The target is the PABC domain of mouse polyadenylate-binding protein 1-like: HQPLTVSMLAAAPLHEQKQMIGERLYSLIHDACAPLTGKITGMLLELDNLELLLLLESPESLHAKIEEAVAVLQVHRE

The starting binder is a 124-residue nanobody: QVQLQESGGGLVQAGGSLRLSCTTSGFTSSNYFISWFRQAPGEEREFVGEIFRLVTNPRYADSVKGRFTISRDNAKNTFYLQMNSLKTEDTAVYYCARESYSLSAGFKDYSGPWGQGTQVTVSS

Predicted starting complex, target first:
Amino acid sequence: HQPLTVSMLAAAPLHEQKQMIGERLYSLIHDACAPLTGKITGMLLELDNLELLLLLESPESLHAKIEEAVAVLQVHRE
Amino acid sequence: QVQLQESGGGLVQAGGSLRLSCTTSGFTSSNYFISWFRQAPGEEREFVGEIFRLVTNPRYADSVKGRFTISRDNAKNTFYLQMNSLKTEDTAVYYCARESYSLSAGFKDYSGPWGQGTQVTVSS
Repeated sequence: HQPLTVSMLAAAPLHEQKQMIGERLYSLIHDACAPLTGKITGMLLELDNLELLLLLESPESLHAKIEEAVAVLQVHRE
Repeated sequence: QVQLQESGGGLVQAGGSLRLSCTTSGFTSSNYFISWFRQAPGEEREFVGEIFRLVTNPRYADSVKGRFTISRDNAKNTFYLQMNSLKTEDTAVYYCARESYSLSAGFKDYSGPWGQGTQVTVSS
């Protein structure tokens, strides 16, 4: 996927914006944590779209959020 | 409020095909999974497969890989389970369920509603 910018996101209808972000997050998270990709993507999509764009541009910030999500999943493993 | 309705079950001979539907309503977000489960009498519910509403990348249990396909029609708020090459061991009541996850609220397991299910019976 090409990088997602604020302009690209703002040009899309509101109902498509989370899908655009989700597709990019899914790809990046798959590389980091394949078994949990969908769950972590869904968890991160609750964040504001501007925060999500910053995560997409910062591998360090994204990995930190992935670790946070993994920790939440481990507490609620059933 | 949030509702799921399964349909499309029936009686079919082994080797045959059926397509099940899961129609959804009352969802306020598109950030969720639809999962298919099945349950034979006296057995625990068995995971069949799932699809994330936002990304086209379904997942399947090993027992059904290559035979079952999950898809969606977002305009109709409907998810499909296409079942091919059916075997007698696929006989069960099939259910769909919604799941979503949250950083702040943790894991929101398949809390419901579950539909009534749709019976699939595969005869030899």

The site is mostly helical and takes in target residues between K18 and S27, between A34 and L47, and between K65 and H76. Numbering runs sequentially along each chain, with no antibody scheme applied. Every structure and every effect on binding described here is computed, not measured. Each step makes substitutions in the parent sequence, meaning the best design so far.

Would F to S at position 33 in CDR1, with L to F at position 54 and N to E at position 57 in CDR2, hurt how the nanobody sticks to the target? The starting design cannot be placed reliably, so its contacts are unknown. Yes, the set is predicted to hurt. The variant has no dependable placement either, leaving the cause open.

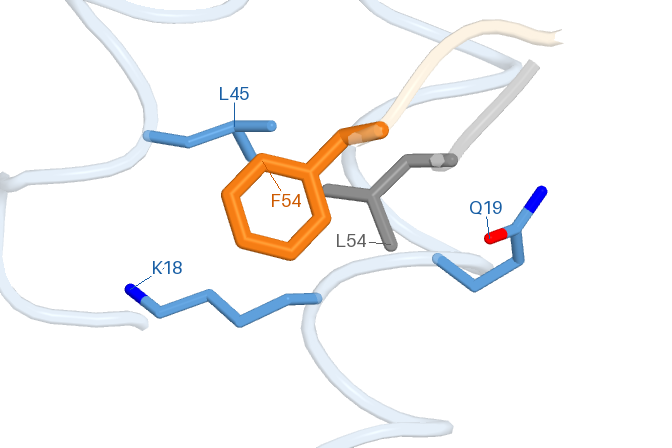
L to F at position 54, with the old side chain in gray, the new one in orange and target K18, Q19 and L45 in blue. In every panel, a dashed line is a polar contact in that particular model; the text follows the consensus of the predictions, so the two can differ.

Would a variant with V to I at position 55, in CDR2, outcompete the parent sequence? No, it is expected to lose, though only slightly. Isoleucine adds one carbon to a branched side chain, but neither model is firm enough to show why that matters.

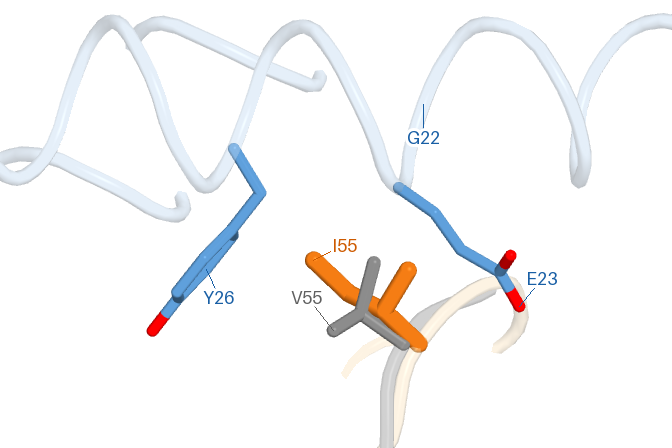
V to I at position 55, beside target G22, E23 and Y26.

Gain, loss or no change from F to D at position 33, N to L at position 57 and G to T at position 106, one in each CDR? A predicted loss. The complex remains uncertain, and the three effects cannot be separated.

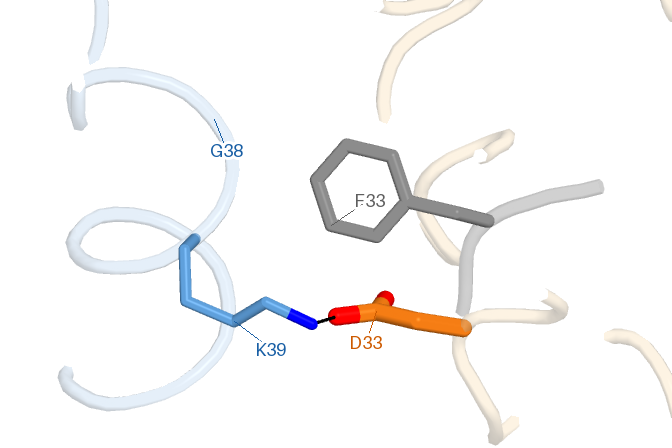
F to D at position 33, beside target G38 and K39.

Would binding suffer from F to D at position 33 combined with two CDR3 substitutions, L to R at position 103 and F to S at position 107? Yes, it is predicted to. Making three hydrophobic side chains polar or charged may remove surface that could be buried, although no reliable contacts confirm this.

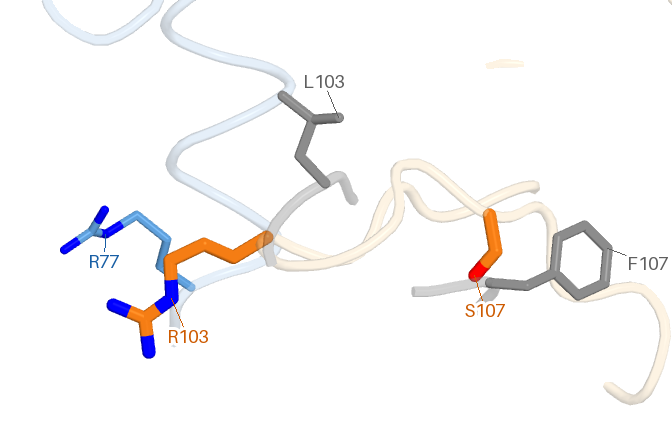
L to R at position 103 and F to S at position 107, with target R77 and the old binder overlaid on the new pose.

Would F to A at position 33, plus Y to Q at position 101 and S to Y at position 102 in CDR3, beat the parent sequence? No, the models suggest it would lose. One ring disappears and another shifts along the loop, with no settled interface to explain the result.

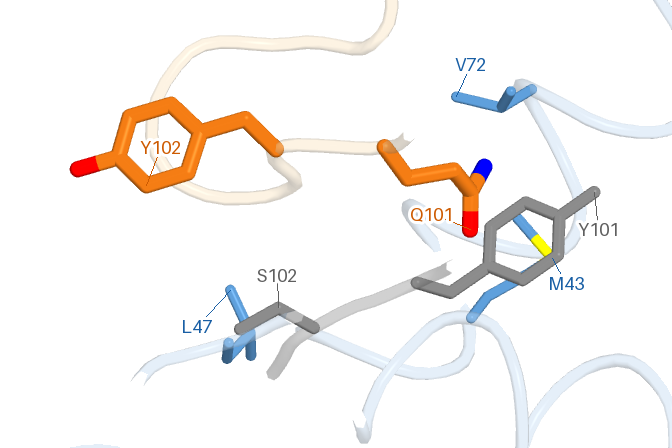
Y to Q at position 101 and S to Y at position 102, with target M43, L47 and V72 and the old binder overlaid on the new pose.

Gain, loss or no change from F to W at position 52, in CDR2? A loss, by prediction. The larger ring may be harder to accommodate, a tentative reading because the binder's position is still unresolved.

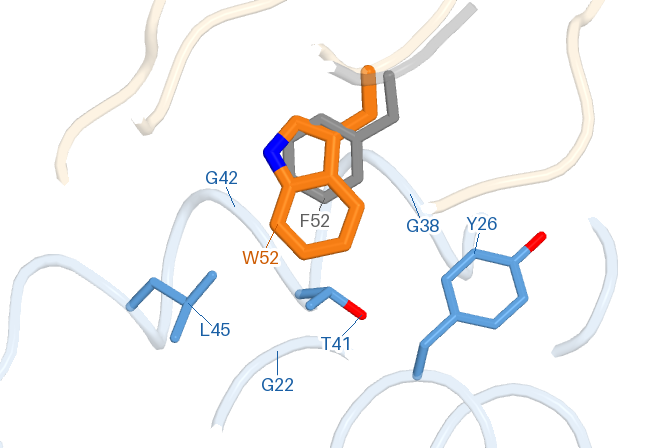
F to W at position 52, among target G22, Y26, G38, T41, G42 and L45.

Would F to I at position 33, L to I at position 54 and F to L at position 107 weaken binding? No, the prediction is for no real effect. All three positions stay hydrophobic and no clear binding mode emerges. The starting design remains the parent sequence.

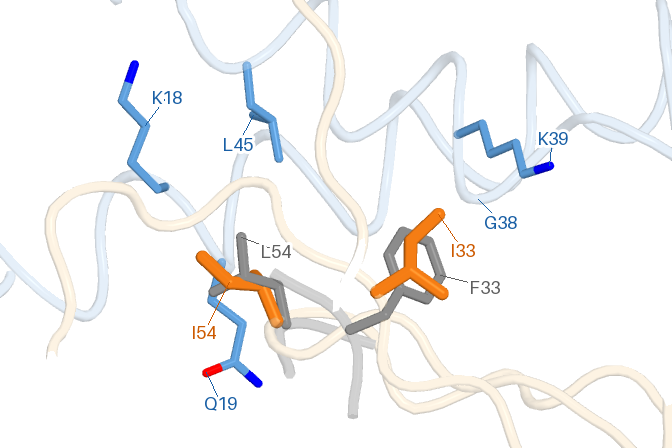
L to I at position 54 and F to I at position 33, near target K18, Q19, G38, K39 and L45.

Would a variant with N to R at position 57 outcompete the parent sequence? Yes, it is predicted to. The nanobody now takes a definite position, with R57 resting against target Y26. Arginine's long chain and flat, charged tip suit an aromatic ring, which may help anchor CDR2. This substitution is carried forward.

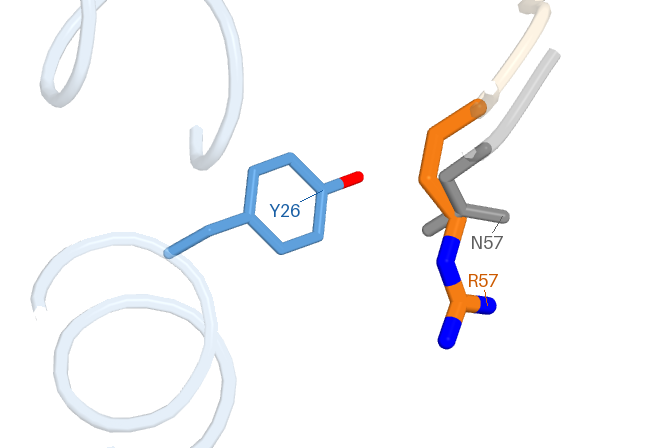
N to R at position 57, beside target Y26.

Gain, loss or no change from F to I at position 33, F to L at position 52 and F to L at position 107? In the parent sequence, F33 lies against target G38 and K39, and F52 against target G38 and T41. F107 touches target L73 and H76, with a backbone hydrogen bond to the latter.

A large predicted gain. I33 keeps the same partners, L52 meets target T41 and G42, and L107 has no lasting contact. Binder R57 adds a backbone hydrogen bond to target Y26, while binder R59 touches target P35 and hydrogen bonds to its backbone. Smaller side chains may let the nanobody sit closer to the helix bearing target G38 and G42, though no single substitution can take the credit. All three are kept.

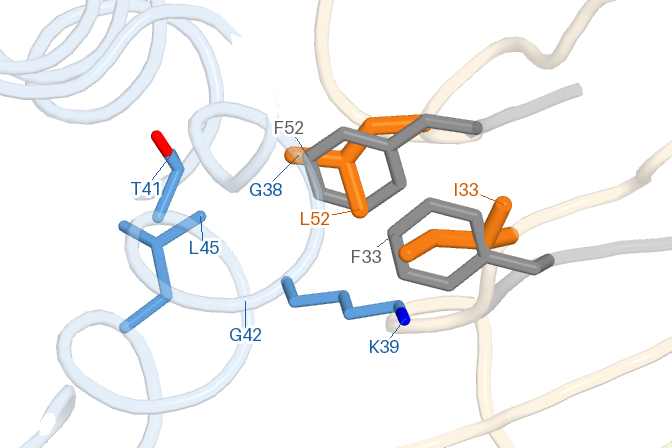
F to L at position 52 and F to I at position 33, near target G38, K39, T41, G42 and L45.

Would I to F at position 33, L to F at position 52 and L to P at position 54 hurt? The old residues cover target G38, K39, T41 and G42, with L54 reaching target L45. Yes, they are predicted to hurt badly, and the binder loses its defined position. The returning rings may crowd the helix, or proline may distort CDR2.

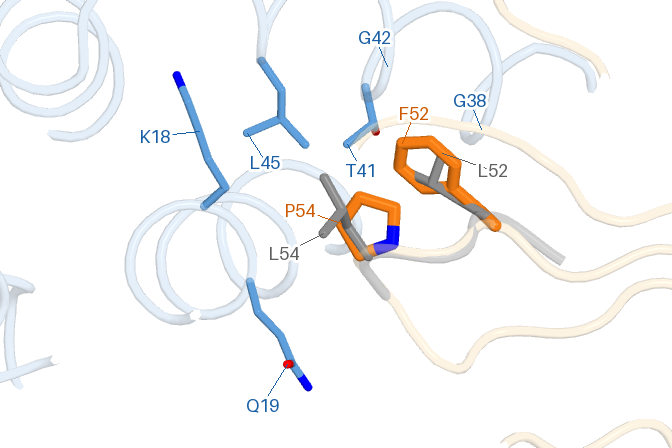
L to F at position 52 and L to P at position 54, near target K18, Q19, G38, T41, G42 and L45.

Would N to V at position 31, in CDR1, win out over the parent sequence? N31 hydrogen bonds to target E46 and to the backbone of target G42. No, the variant is expected to lose by a wide margin. V31 touches target G42 and L45, but its side chain cannot hydrogen bond. Binder I33 also loses target G38, and binder R59 loses target P35, suggesting that the asparagine's bonds help align the wider interface.

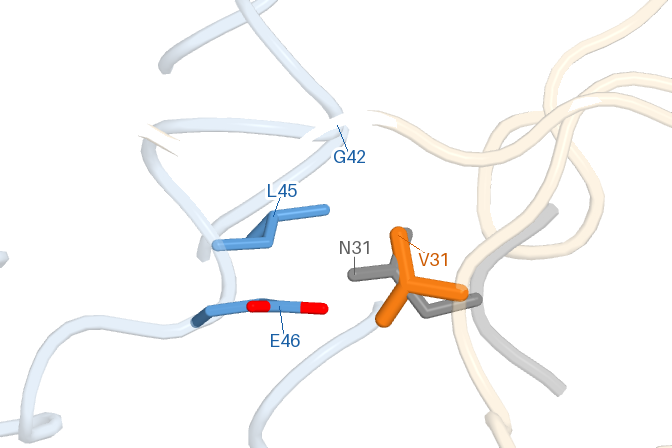
N to V at position 31, beside target G42, L45 and E46.

Gain, loss or no change from A to G at position 105, where the CDR3 alanine only grazes target V72 and H76? A large computed loss. G105 has no stable contact, and binder L103 leaves target L44. New contacts do appear, from binder E99, S102 and L107 to target K39, E46 and H76 respectively, so contacts alone explain the drop poorly. Glycine may make the loop too flexible.

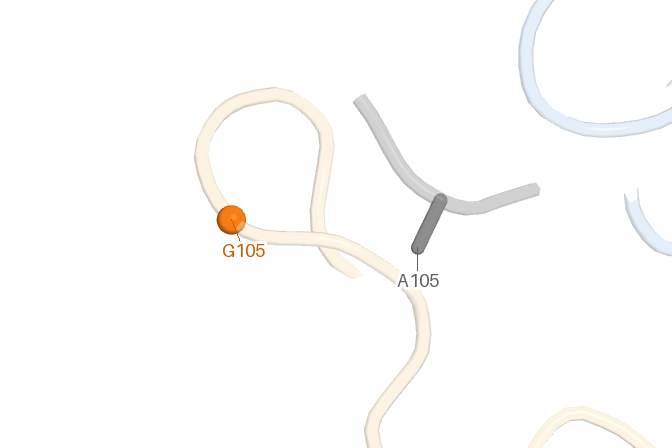
A to G at position 105, with the old binder overlaid on the new pose and no target residue near enough to draw.

Would Y to W at position 101 loosen the nanobody's hold? The tyrosine sits against target K39, M43 and L73. Yes, it is predicted to. W101 keeps those partners and adds target H76, and binder E99 forms a salt bridge with target K39. However, binder L103 loses target M43, L44 and L47, so the bigger ring probably dislodges its neighbour from a hydrophobic patch.

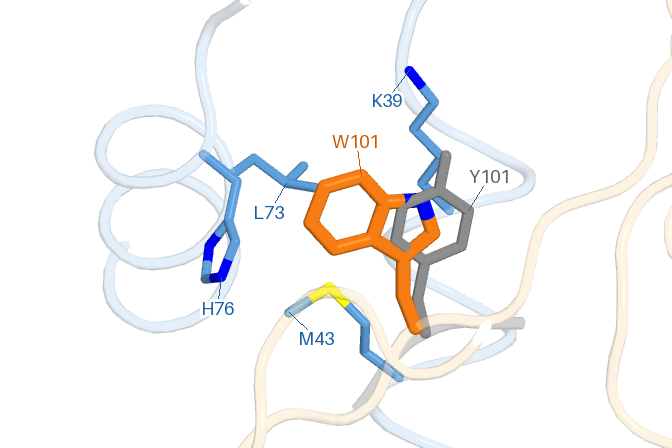
Y to W at position 101, among target K39, M43, L73 and H76.

Would R to K at position 53 in CDR2, with D to T at position 109 and S to Y at position 111 in CDR3, outcompete the parent sequence? None of the old residues touches the target consistently. No, the variant is modelled as far weaker and cannot be placed reliably. Direct contacts offer no explanation, but these residues may support the loops' shapes.

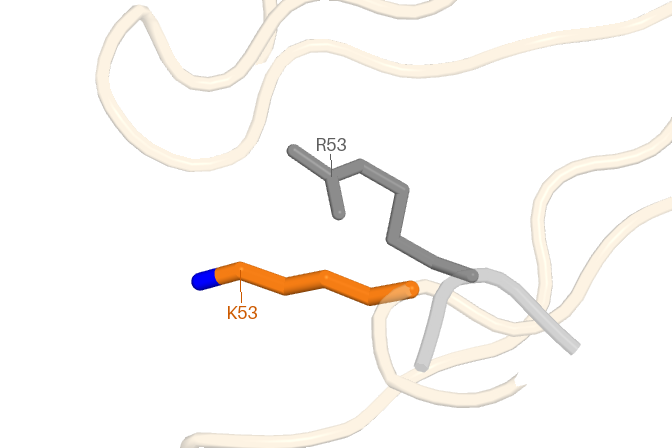
R to K at position 53, with no target residue near enough to draw.

Gain, loss or no change from I to F at position 33, L to I at position 54 and T to G at position 56? I33 meets target G38 and K39, L54 meets target L45, and T56 makes backbone and side-chain hydrogen bonds to target E23.

A large predicted loss. F33 keeps the same partners, I54 adds target K18, and G56 lets go of the target. Binder R57 loses its backbone bond to target Y26. Binder R59 leaves target P35 and sits near the like-charged target K39, although binder E50 gains a salt bridge to that lysine. The bulk at position 33 may shift this edge of the interface, but this step does not isolate it.

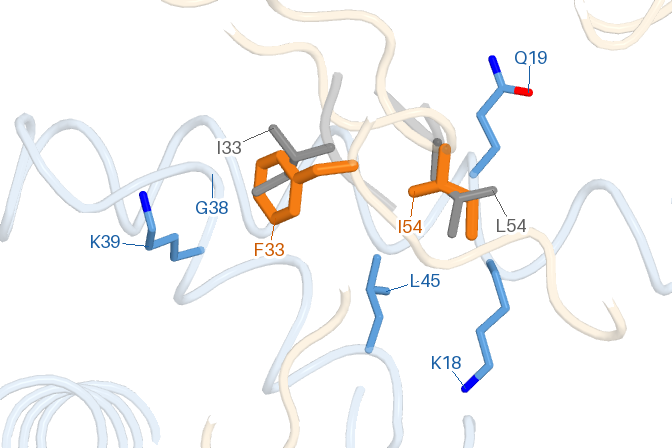
L to I at position 54 and I to F at position 33, near target K18, Q19, G38, K39 and L45.

Would I to S at position 33, E to T at position 50 and G to H at position 106 harm binding? I33 rests on target G38 and K39, E50 in CDR2 brushes target G38, and G106 skims target V72 and H76. Yes, severe harm is predicted, with no trustworthy placement left. Serine may offer too little hydrophobic surface, or histidine may not fit where glycine does.

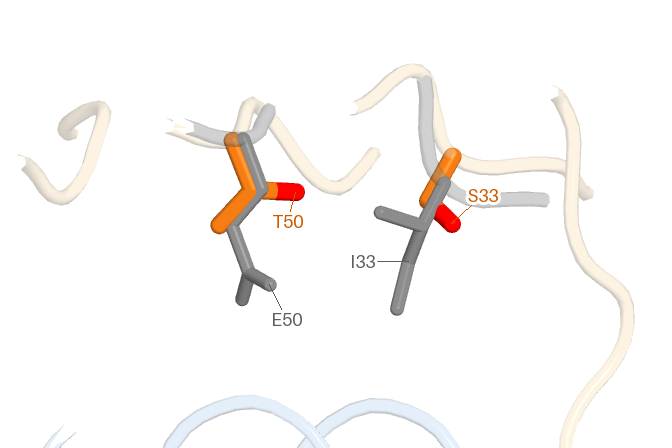
I to S at position 33 and E to T at position 50, with the old binder overlaid on the new pose and no target residue near enough to draw.

Would N to H at position 31, P to M at position 58 and K to H at position 108 beat the parent sequence? N31 hydrogen bonds to target G42 and E46, P58 in CDR2 lightly touches target Y26, and K108 in CDR3 forms a salt bridge with target E46.

No, the variant is expected to fall far behind. H31 touches target L45 and E46 without those bonds, M58 still only brushes target Y26, and H108 has no regular partner. CDR2 contacts also rearrange, with binder L54 trading target L45 for K18. Losing both polar links to target E46 is a likely cause.

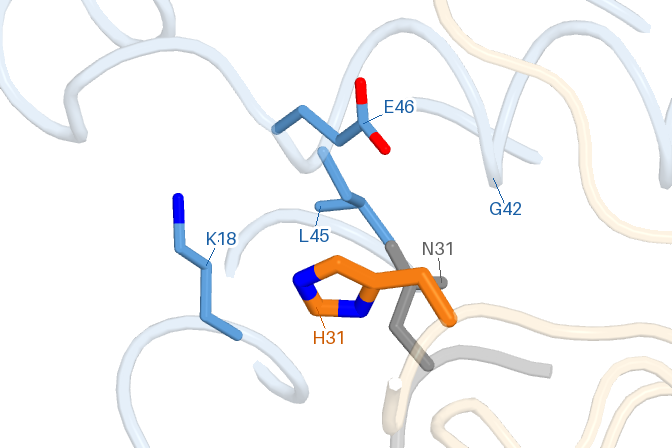
N to H at position 31, near target K18, G42, L45 and E46.

Gain, loss or no change from L to I at position 54, T to G at position 56 and P to T at position 58? L54 contacts target L45, T56 hydrogen bonds to target E23, and P58 grazes target Y26.

A predicted gain. I54 spans target K18, Q19 and L45, G56 has no lasting contact, and T58 remains at the fringe of target Y26. Binder L52 picks up that tyrosine, while binder V55 leaves it and binder R57 loses its backbone bond to it. Adding glycine and removing proline may let CDR2 settle more comfortably. The first two substitutions fare badly alongside F33 and P58, so context seems to matter. All three join the parent sequence.

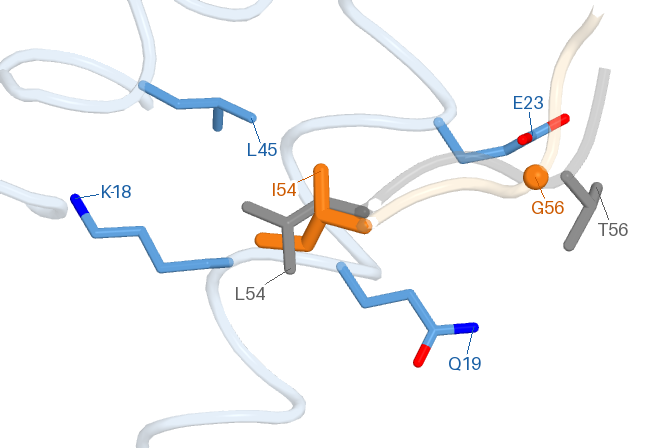
L to I at position 54 and T to G at position 56, near target K18, Q19, E23 and L45.

Would I to W at position 33, Y to D at position 101 and A to T at position 105 hurt? I33 lies on target G38 and K39, Y101 lies on target K39, M43 and L73, and A105 just reaches target V72 and H76. Yes, they are predicted to hurt greatly, and the complex becomes uncertain. Tryptophan may be too large, while aspartate puts a charge where a ring covers hydrophobic surface.

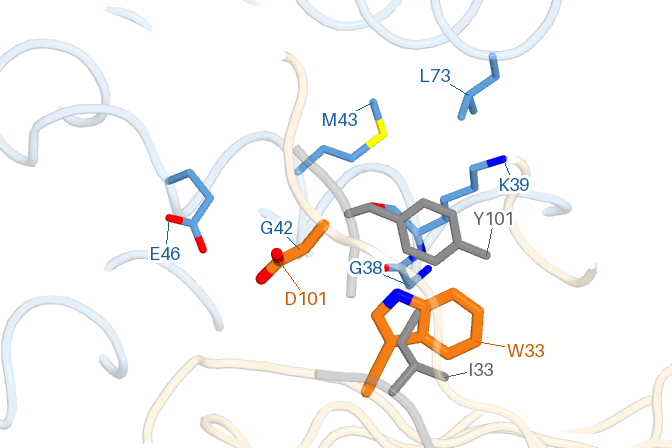
Y to D at position 101 and I to W at position 33, near target G38, K39, G42, M43, E46 and L73.

Which design comes out best? It carries the new residues I33, L52, I54, G56, R57, T58 and L107, has a confidently modelled interface, and is predicted to bind far better than the start: QVQLQESGGGLVQAGGSLRLSCTTSGFTSSNYIISWFRQAPGEEREFVGEILRIVGRTRYADSVKGRFTISRDNAKNTFYLQMNSLKTEDTAVYYCARESYSLSAGLKDYSGPWGQGTQVTVSS

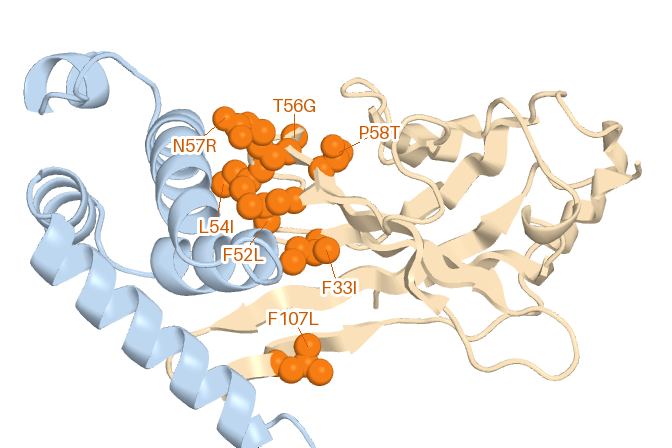
The final complex, with the target in pale blue, the binder in pale orange and side chains that differ from the start as orange spheres.

What does this target want from a binder? The predictions favor medium-sized aliphatic side chains over the helix running from target G38 to L45. Binder I33 covers target G38 and K39, binder L52 meets target Y26 and T41, and binder I54 reaches target K18, Q19 and L45, with V55 alongside on target G22 and E23. In CDR3, Y101 lies across target K39, M43 and L73, while binder L103 nestles among target M43, L44, L47, E68 and A69.

Around this core, the models favor specific polar partners. Binder N31 hydrogen bonds to the target G42 backbone and to target E46, which also pairs with binder K108. Arginine at position 57 rests on target Y26, forms a salt bridge with target E23 and hydrogen bonds to target S27. Binder R59 holds the backbone of target P35.

The predictions argue against tryptophan at positions 52 and 101, valine at 31 and glycine at 105. Aromatic or polar residues at position 33 also fare poorly, though always in combination with other substitutions. Residues that hardly touch the target deserve caution too, since replacing them can cost much of the predicted binding.